Scientist: The target is a putative pre-16S rRNA nuclease from Saprospiraceae.

Its sequence: MGRIMGIDFGLKRTGISVTDPEQIIVKGLDTQETSGVLNFIVTYGVQEKLDEIVVGYPFVEGAWGDRRFKEKLDKFVADLKKAFPLIPITLHDERNTSVNAREIMSRSGLKKSQREDKGLLDRTSAILILQEYLGHI

The starting minibinder: QSRKEYIKKKLLKEMRKLAKENGMSEKELDAFMKEKGKELIVSIITKLNILFIRLQVYLAAKKNQ

This is the structural model for those sequences.
Amino acid sequence: MGRIMGIDFGLKRTGISVTDPEQIIVKGLDTQETSGVLNFIVTYGVQEKLDEIVVGYPFVEGAWGDRRFKEKLDKFVADLKKAFPLIPITLHDERNTSVNAREIMSRSGLKKSQREDKGLLDRTSAILILQEYLGHI
Amino acid sequence: QSRKEYIKKKLLKEMRKLAKENGMSEKELDAFMKEKGKELIVSIITKLNILFIRLQVYLAAKKNQ
Repeated sequence: MGRIMGIDFGLKRTGISVTDPEQIIVKGLDTQETSGVLNFIVTYGVQEKLDEIVVGYPFVEGAWGDRRFKEKLDKFVADLKKAFPLIPITLHDERNTSVNAREIMSRSGLKKSQREDKGLLDRTSAILILQEYLGHI
Repeated sequence: QSRKEYIKKKLLKEMRKLAKENGMSEKELDAFMKEKGKELIVSIITKLNILFIRLQVYLAAKKNQ
């Protein structure tokens, strides 16, 4: 089997998680700068077989939300589909993910400054997207 | 072995590996799991998944110091 990748897209930083080849264990990777994240994912997919990419997606509040963010996210998804035409690119409803990520951050034994680390939050969110999608939590 | 037991063993193995790679002793990992898991009233596999998430977050935060 191949790995499943989870993605928490952001305008500046993107969180990434991956499973093991048995799709049981979910690990966070180092948070990536969004400007280089597609190249990172393509490179990863050359070195490790990917079966699926799961992208957190804000399905609610529609057109009156952050349209710039939504447009960038939709372009990113389109670019992923072009780069990986043979595997599913799945959109996961992230409404519960933000609440769960904040709860994890508050209960992980972190100092106040660590809880404010945006890269760590992005990593945590990417892990939760994939854990929720897989039904692990 | 059942699938549940296999998943439990695999999760525990990954947690021990991550701890070792980050200089956390077996005693420290046991304490972490006991302390951070005492509020969790869920199945053992869900509990281990949540603890593994918390461990990853905790250890990643220490690397950034």

Colleague: Every structure and binding effect we discuss comes from computation rather than measurement.

Scientist: The first round changes the binder by Leu11→Phe/Tyr58→Phe. Leu11, in helix 1, touches target Ile25, and Tyr58, in helix 3, lies against target Gly109. Does predicted binding rise?

Colleague: No, it falls, so the starting design remains our template. Phe11 reaches target Ile24 as well as Ile25, and Phe58 still meets Gly109, but binder Tyr6, Asn49 and Arg54 each lose a packing contact. The bulkier Phe11 may shift the fit, though the missing hydroxyl at 58 could also matter.

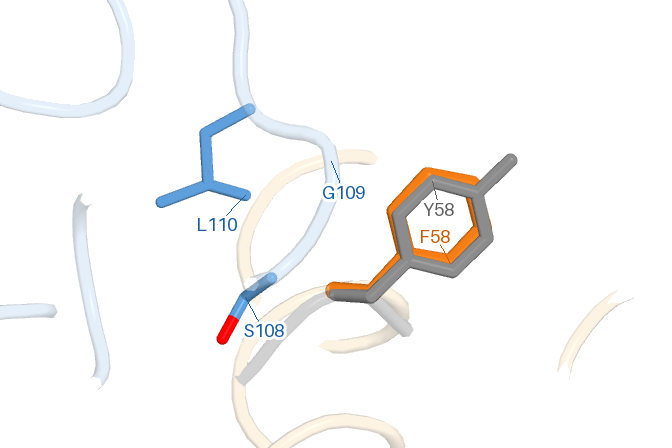
Tyr58→Phe beside target Ser108, Gly109 and Leu110, with the old side chain gray, the new one orange and the target's residues blue. Here and below, any dashes link polar atoms that lie close in one sampled model; some don't hold up in repeat predictions, and the text doesn't count them.

Scientist: In helix 1, Tyr6 hydrogen-bonds to target Glu22 and leans on Ile24. Lys10 forms salt bridges with target Asp20 and Glu22 and touches Ile24 and Ile25. Is binding better after Tyr6→Val/Lys10→Ser, or not?

Colleague: It's predicted to be far worse, with no reliable placement of the binder. Both replacements are probably too short to reach this loop of the target.

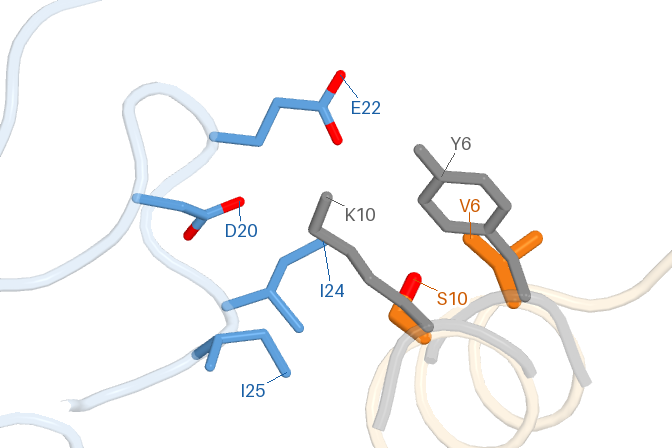
Tyr6→Val/Lys10→Ser with target Asp20, Glu22, Ile24 and Ile25.

Scientist: Any binding penalty from Tyr6→Met/Ala61→Val? Tyr6 has those same loop contacts, and Ala61, late in helix 3, touches target Gln114.

Colleague: Yes, a predicted penalty, and the docking is uncertain. Methionine lacks tyrosine's ring and hydroxyl, while branched valine suits a helix less well than alanine. Either could be responsible.

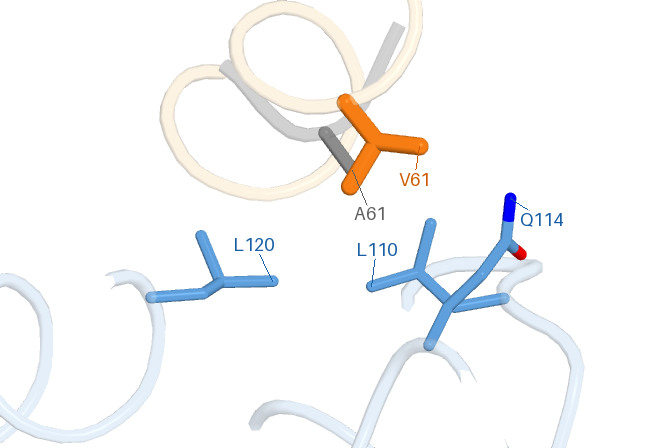
Ala61→Val near target Leu110, Gln114 and Leu120.

Scientist: Glu14 in helix 1 pairs with target Lys27 and rests on Ile25, while Thr46 in helix 3 just grazes target His136. A basic question: what does Glu14→Asp/Thr46→Asn do to affinity?

Colleague: Reduces it greatly in the prediction, leaving no dependable pose. Aspartate keeps the charge but is one carbon shorter, so it may miss both partners. Asn46 could contribute too.

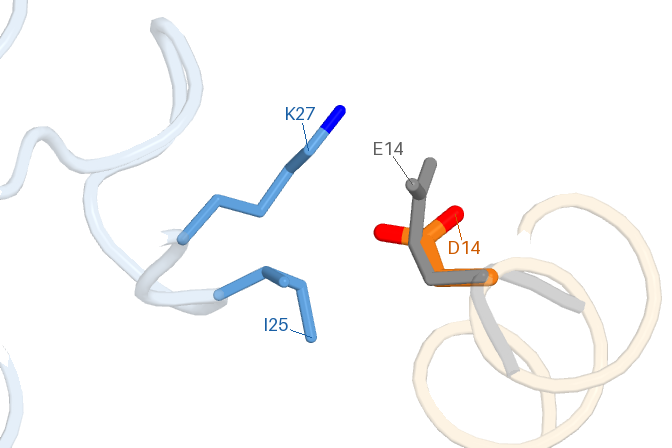
Glu14→Asp with target Ile25 and Lys27.

Scientist: Ile7 in helix 1 sits on target Ile24. Arg54 in helix 3 lies along target Ile104, Arg107 and Ser108, close to Arg107's like charge. What does Ile7→Phe/Arg54→Asp do to the strength of the complex?

Colleague: Weakens it, as modelled, and the binder's position becomes unclear. Aspartate should complement Arg107, but it may give up too much of arginine's packing, or Phe7 may fit poorly.

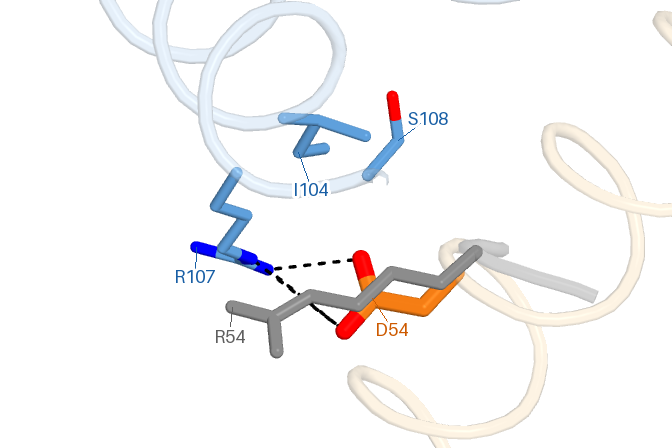
Arg54→Asp with target Ile104, Arg107 and Ser108.

Scientist: Does predicted binding rise after Ile7→Glu/Lys10→Glu? Ile7 covers target Ile24, and Lys10 bridges to target Asp20 and Glu22.

Colleague: No, it stays about flat, and the template stands. Both glutamates touch Ile24, but the salt bridges vanish and Glu10 sits near the like-charged Glu22. The contacts don't explain that tolerance, though it suggests those bridges are dispensable.

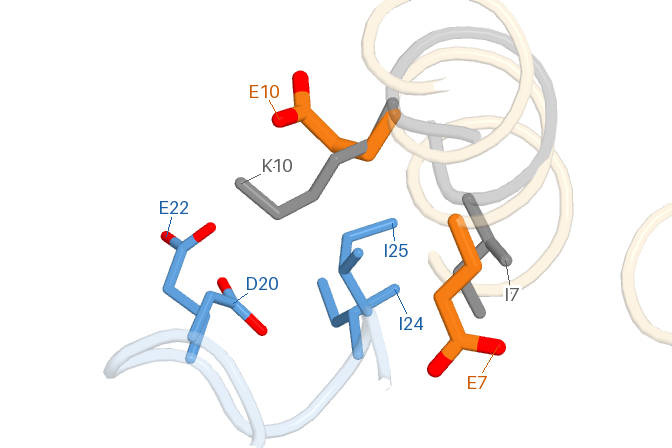
Ile7→Glu/Lys10→Glu with target Asp20, Glu22, Ile24 and Ile25.

Scientist: Leu11 rests on target Ile25, while Lys13, also in helix 1, has no lasting partner on the target. Is binding better after Leu11→Ile/Lys13→Glu?

Colleague: Not better; essentially unchanged in the prediction, so we keep the template. Ile11 preserves the contact, as expected of a similarly sized hydrophobe, and Glu13 stays out of the interface. Elsewhere, binder Ala61 gains a backbone hydrogen bond to target Gln114, while binder Asn49 loses its bond to target Gln131.

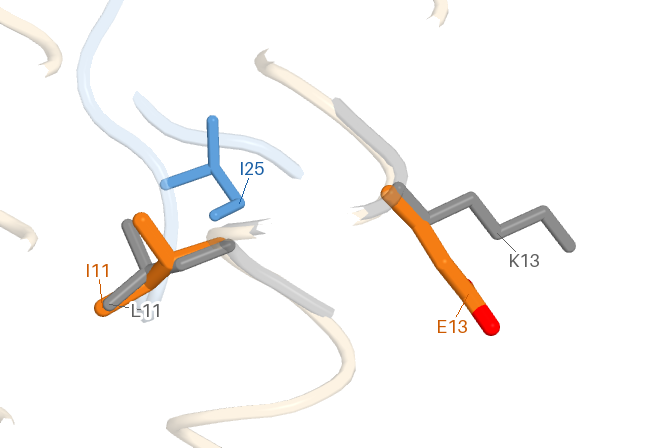
Leu11→Ile/Lys13→Glu with target Ile25.

Scientist: In helix 3, Val57 nestles among target Ser108, Leu110, Leu120 and Thr124, and Ala60 touches target Arg123. Any penalty from Val57→Thr/Ala60→Thr?

Colleague: None; it's a predicted bonus, and this becomes the template. Thr57 loses Leu110 but hydrogen-bonds to Thr124. Thr60 reaches Leu120 as well as Arg123, and binder Ala61's backbone bonds to target Gln114. Threonine offers both a methyl and a hydroxyl, which plausibly suits this partly polar surface, but the two changes can't be separated.

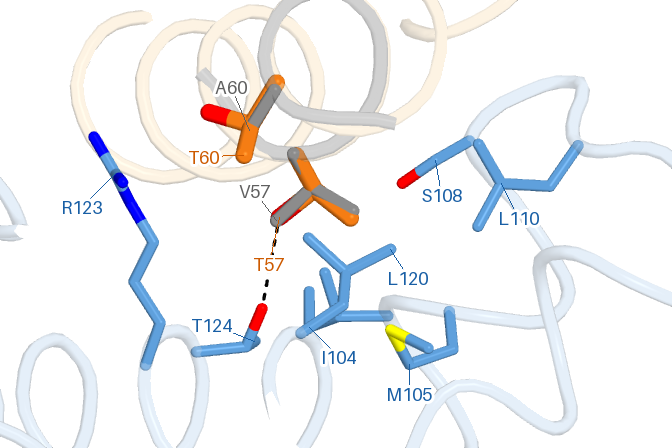
Val57→Thr/Ala60→Thr with target Ile104, Met105, Ser108, Leu110, Leu120, Arg123 and Thr124.

Scientist: Lys36 in helix 2 only brushes target Arg107, Ser108 and Gly109, and Ala61 touches and bonds to target Gln114. What does Lys36→Tyr/Ala61→Pro do to affinity?

Colleague: Raises it greatly, by prediction, so both changes enter the template. Tyr36 lies across all three loop residues and hydrogen-bonds to Gly109's backbone, whereas Pro61 makes no consistent contact. Binder Thr57 also trades target Ser108 for Leu110. The ring's new coverage seems the likelier source of the gain, though it isn't tested alone.

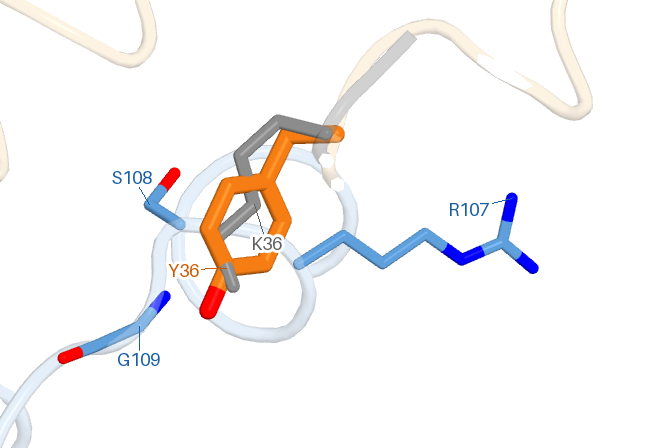
Lys36→Tyr with target Arg107, Ser108 and Gly109.

Scientist: What does Leu11→Phe/Phe32→Leu do to the strength of the complex? Leu11 contacts target Ile25, and Phe32 in helix 2 hardly reaches target Ser108.

Colleague: Weakens it severely in the prediction, with no trustworthy pose. Phe11 has now appeared in two setbacks, so its ring may be too large. Phe32 might also support the binder's own fold.

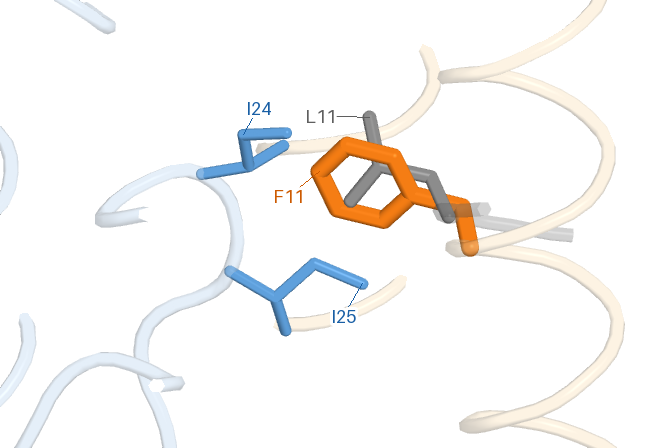
Leu11→Phe with target Ile24 and Ile25.

Scientist: Gln56 in helix 3 hydrogen-bonds to the backbone of target Val26 and Gly28, touches Ile127, and bonds to Arg123 through its own backbone. Thr57 bonds to target Thr124 and touches Leu110 and Leu120. Does binding rise after Gln56→Glu/Thr57→Ile?

Colleague: No, it's predicted to fall. Glu56 gains a salt bridge with Arg123 and keeps the Gly28 bond, but loses Val26. Ile57 swaps its hydrogen bond for wider packing, including target Met105, while binder Tyr58 loses its packing. Glutamine's amide both donates and accepts hydrogen bonds, whereas glutamate only accepts, which may explain the loss.

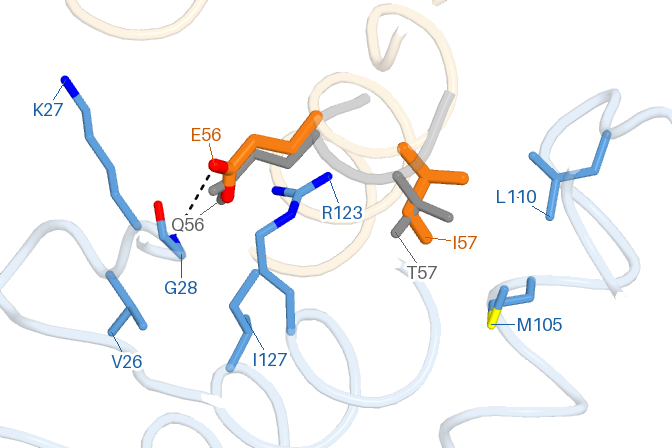
Gln56→Glu/Thr57→Ile with target Val26, Lys27, Gly28, Met105, Leu110, Arg123 and Ile127.

Scientist: Is binding better after Lys10→Arg/Gln56→Tyr, or not? Lys10 pairs with the target's acidic loop, and Gln56 holds the target's strand backbone.

Colleague: It's much worse, as computed. Arg10 reproduces lysine's contacts, but Tyr56 keeps only the packing against target Ile127, and binder Thr57 loses its bond to target Thr124. That points to position 56, where a ring probably can't replace the amide.

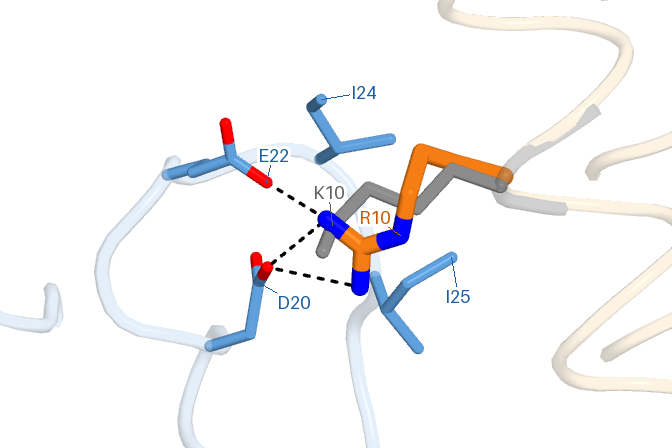
Lys10→Arg with target Asp20, Glu22, Ile24 and Ile25.

Scientist: Any penalty from Tyr6→Lys/Phe32→Gln? Tyr6 engages target Glu22 and Ile24, and Phe32 skims target Ser108.

Colleague: Yes, a large predicted penalty, and the binder finds no convincing position. Lysine could in principle pair with Glu22, but it lacks the ring's flat surface. A polar residue at 32 might also loosen the fold.

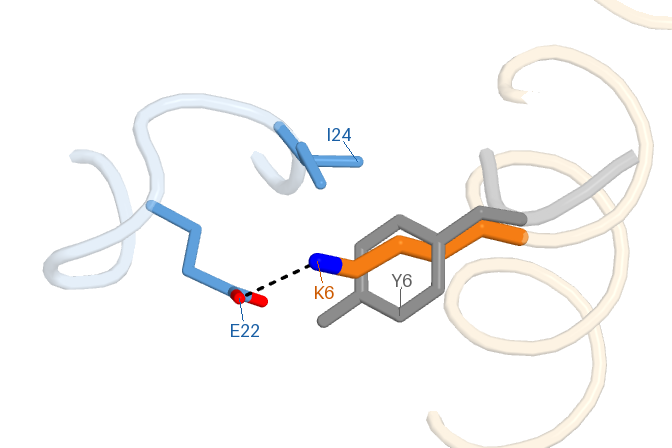
Tyr6→Lys with target Glu22 and Ile24.

Scientist: What does Tyr6→Arg/Lys10→Met do to affinity? Both original residues touch target Ile24 and make polar contacts with Glu22.

Colleague: Reduces it, in the model. Arg6 forms a salt bridge with Glu22 but leaves Ile24. Met10 keeps its packing on target Ile24 and Ile25 without the salt bridges. Since Glu10 was tolerated earlier, losing the tyrosine seems the likelier cause.

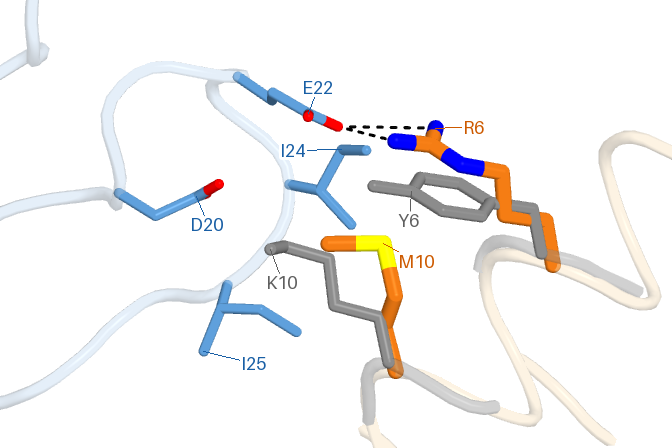
Tyr6→Arg/Lys10→Met with target Asp20, Glu22, Ile24 and Ile25.

Scientist: Tyr6 sits on target Glu22 and Ile24, and in this template Tyr58 touches target Gly109 and Leu110. What does Tyr6→Asp/Tyr58→Phe do to the strength of the complex?

Colleague: Weakens it sharply, by prediction. Asp6 makes no stable contact, and Phe58 retains only Gly109. A short acid looks ill suited to an acidic loop, though Phe58 has featured in a setback before and may share the blame.

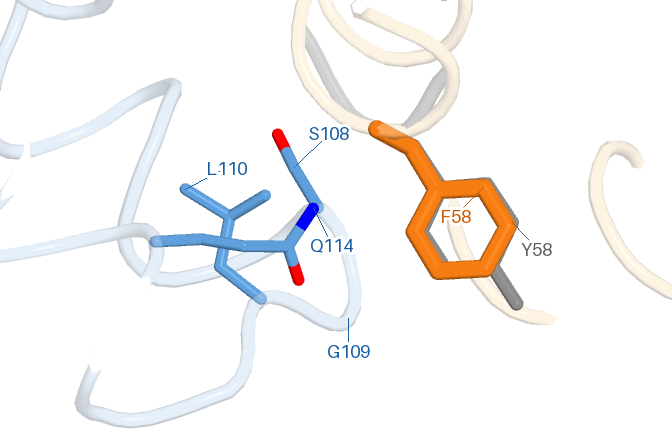
Tyr58→Phe near target Ser108, Gly109, Leu110 and Gln114.

Scientist: Does binding rise after Tyr6→Leu/Tyr36→Phe? Tyr6 hydrogen-bonds to target Glu22, and Tyr36 to target Gly109's backbone, each while packing against its loop.

Colleague: No, predicted binding falls a long way. Leu6 doesn't stay in touch with the target. Phe36 still covers target Arg107, Ser108 and Gly109 but cannot make the hydrogen bond. Both hydroxyls go together, so we can't tell what either is worth alone.

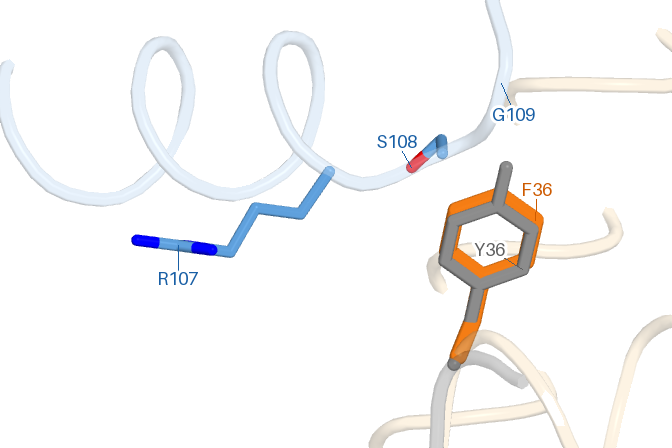
Tyr36→Phe with target Arg107, Ser108 and Gly109.

Scientist: Thr57 bonds to target Thr124 and touches Leu110 and Leu120, while Pro61 has no regular partner. Is binding better after Thr57→Ile/Pro61→Ala?

Colleague: Better, yes, in the prediction, and this is the new template. Ile57 fits against target Met105, Leu110, Leu120 and Thr124, and Ala61 regains target Gln114. Isoleucine probably fills this largely hydrophobic pocket well, while alanine restores the backbone NH that a helix needs. The result also suggests that Glu56 caused the earlier loss with Ile57.

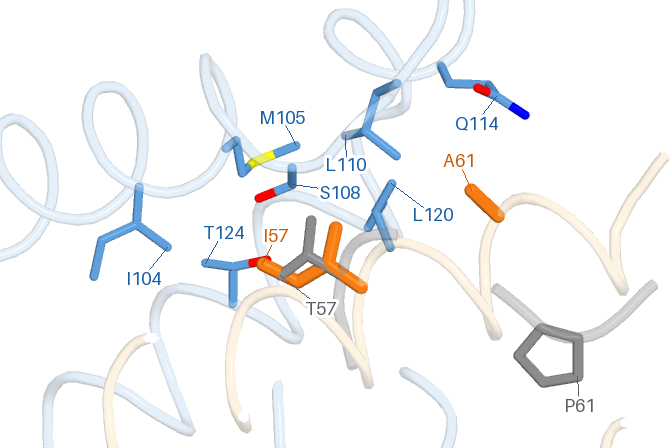
Thr57→Ile/Pro61→Ala with target Ile104, Met105, Ser108, Leu110, Gln114, Leu120 and Thr124.

Scientist: In helix 3, Phe52 lies on target Ile25 and Lys27, and Gln56 bonds to the backbone of target Val26 and Gly28. Any penalty from Phe52→Trp/Gln56→Lys?

Colleague: Yes, a heavy predicted penalty. Trp52 keeps the packing and adds a bond to Val26's backbone, but Lys56 finds no lasting partner, and binder Thr60 loses target Arg123. Losing the amide again seems the likeliest cause, although tryptophan's bulk could contribute.

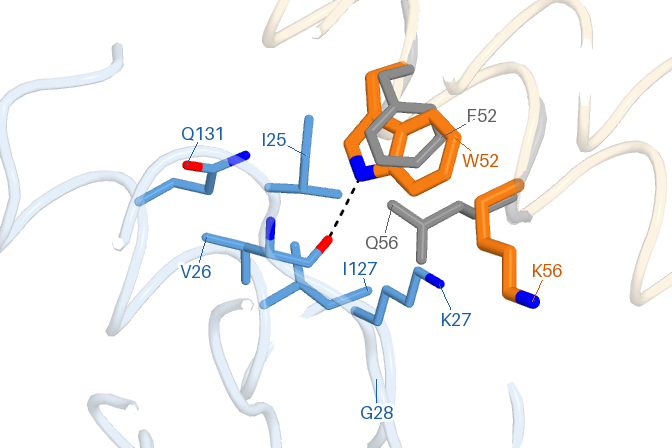
Phe52→Trp/Gln56→Lys with target Ile25, Val26, Lys27, Gly28, Ile127 and Gln131.

Scientist: Arg54 now bonds to the backbone of target Ile104 and Arg107, despite Arg107's like charge, and Ile57 occupies the pocket by target Met105. What does Arg54→Met/Ile57→Thr do to affinity?

Colleague: Leaves it about the same, as predicted, so the template holds. Met54 sheds the charge conflict and the hydrogen bonds while touching Ile104 and Arg107. Thr57 packs less but bonds to target Thr124, and binder Thr60 bonds to target Arg123. The gains and losses may cancel.

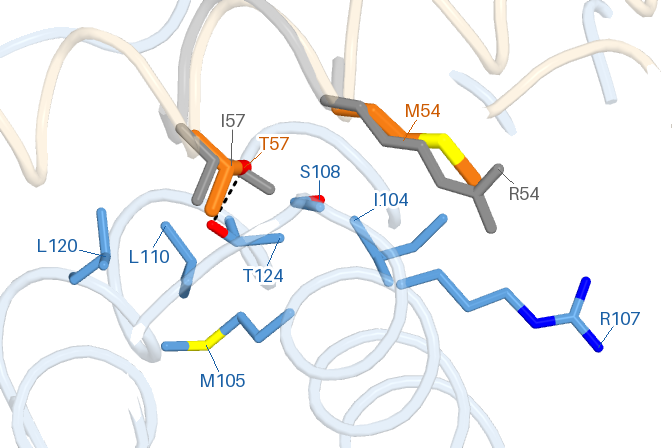
Arg54→Met/Ile57→Thr with target Ile104, Met105, Arg107, Ser108, Leu110, Leu120 and Thr124.

Scientist: Which design comes out best overall?

Colleague: The template from round seventeen, which differs from the start by Lys36→Tyr/Val57→Ile/Ala60→Thr. Its predicted binding is far better, and its interface is modelled with confidence.

Its sequence: QSRKEYIKKKLLKEMRKLAKENGMSEKELDAFMKEYGKELIVSIITKLNILFIRLQIYLTAKKNQ

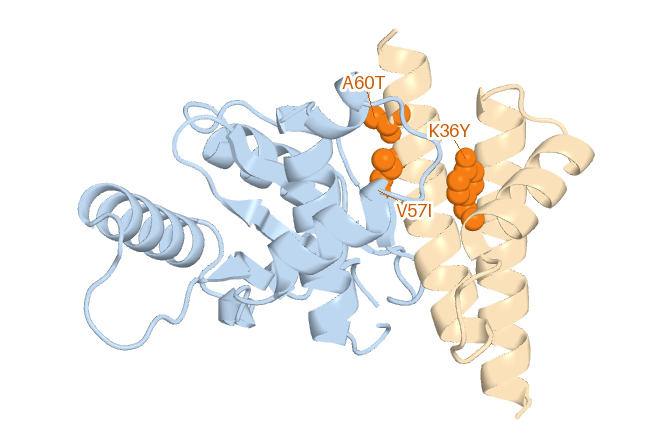
The whole final complex, with the target pale blue, the binder pale orange and side chains that differ from the start as orange spheres.

Scientist: So what does this target want from a binder?

Colleague: The changes all come in pairs, so each preference is an inference. In binder helix 1, the predictions favor Tyr6 against target Glu22 and Ile24, leucine or isoleucine at 11 against target Ile25, and Glu14 reaching target Lys27. Positions 7 and 10 can tolerate glutamate.

In helix 2, they favor Tyr36 across target Arg107 to Gly109, perhaps mainly for its packing, since its hydrogen bond is absent from the final model.

In helix 3, they favor Phe52 over target Ile25 and Lys27, a long side chain at 54, and Gln56's amide facing the backbone of target Val26 and Gly28. Position 57 takes isoleucine or threonine beside target Leu120 and Thr124, Thr60 covers target Leu120 and Arg123, and alanine serves at 61.

They argue against replacing Tyr6 or Gln56, even to gain a salt bridge. More tentatively, avoid shortening Glu14 or Arg54 to aspartate, putting phenylalanine at 11 or 58, and giving up Phe32.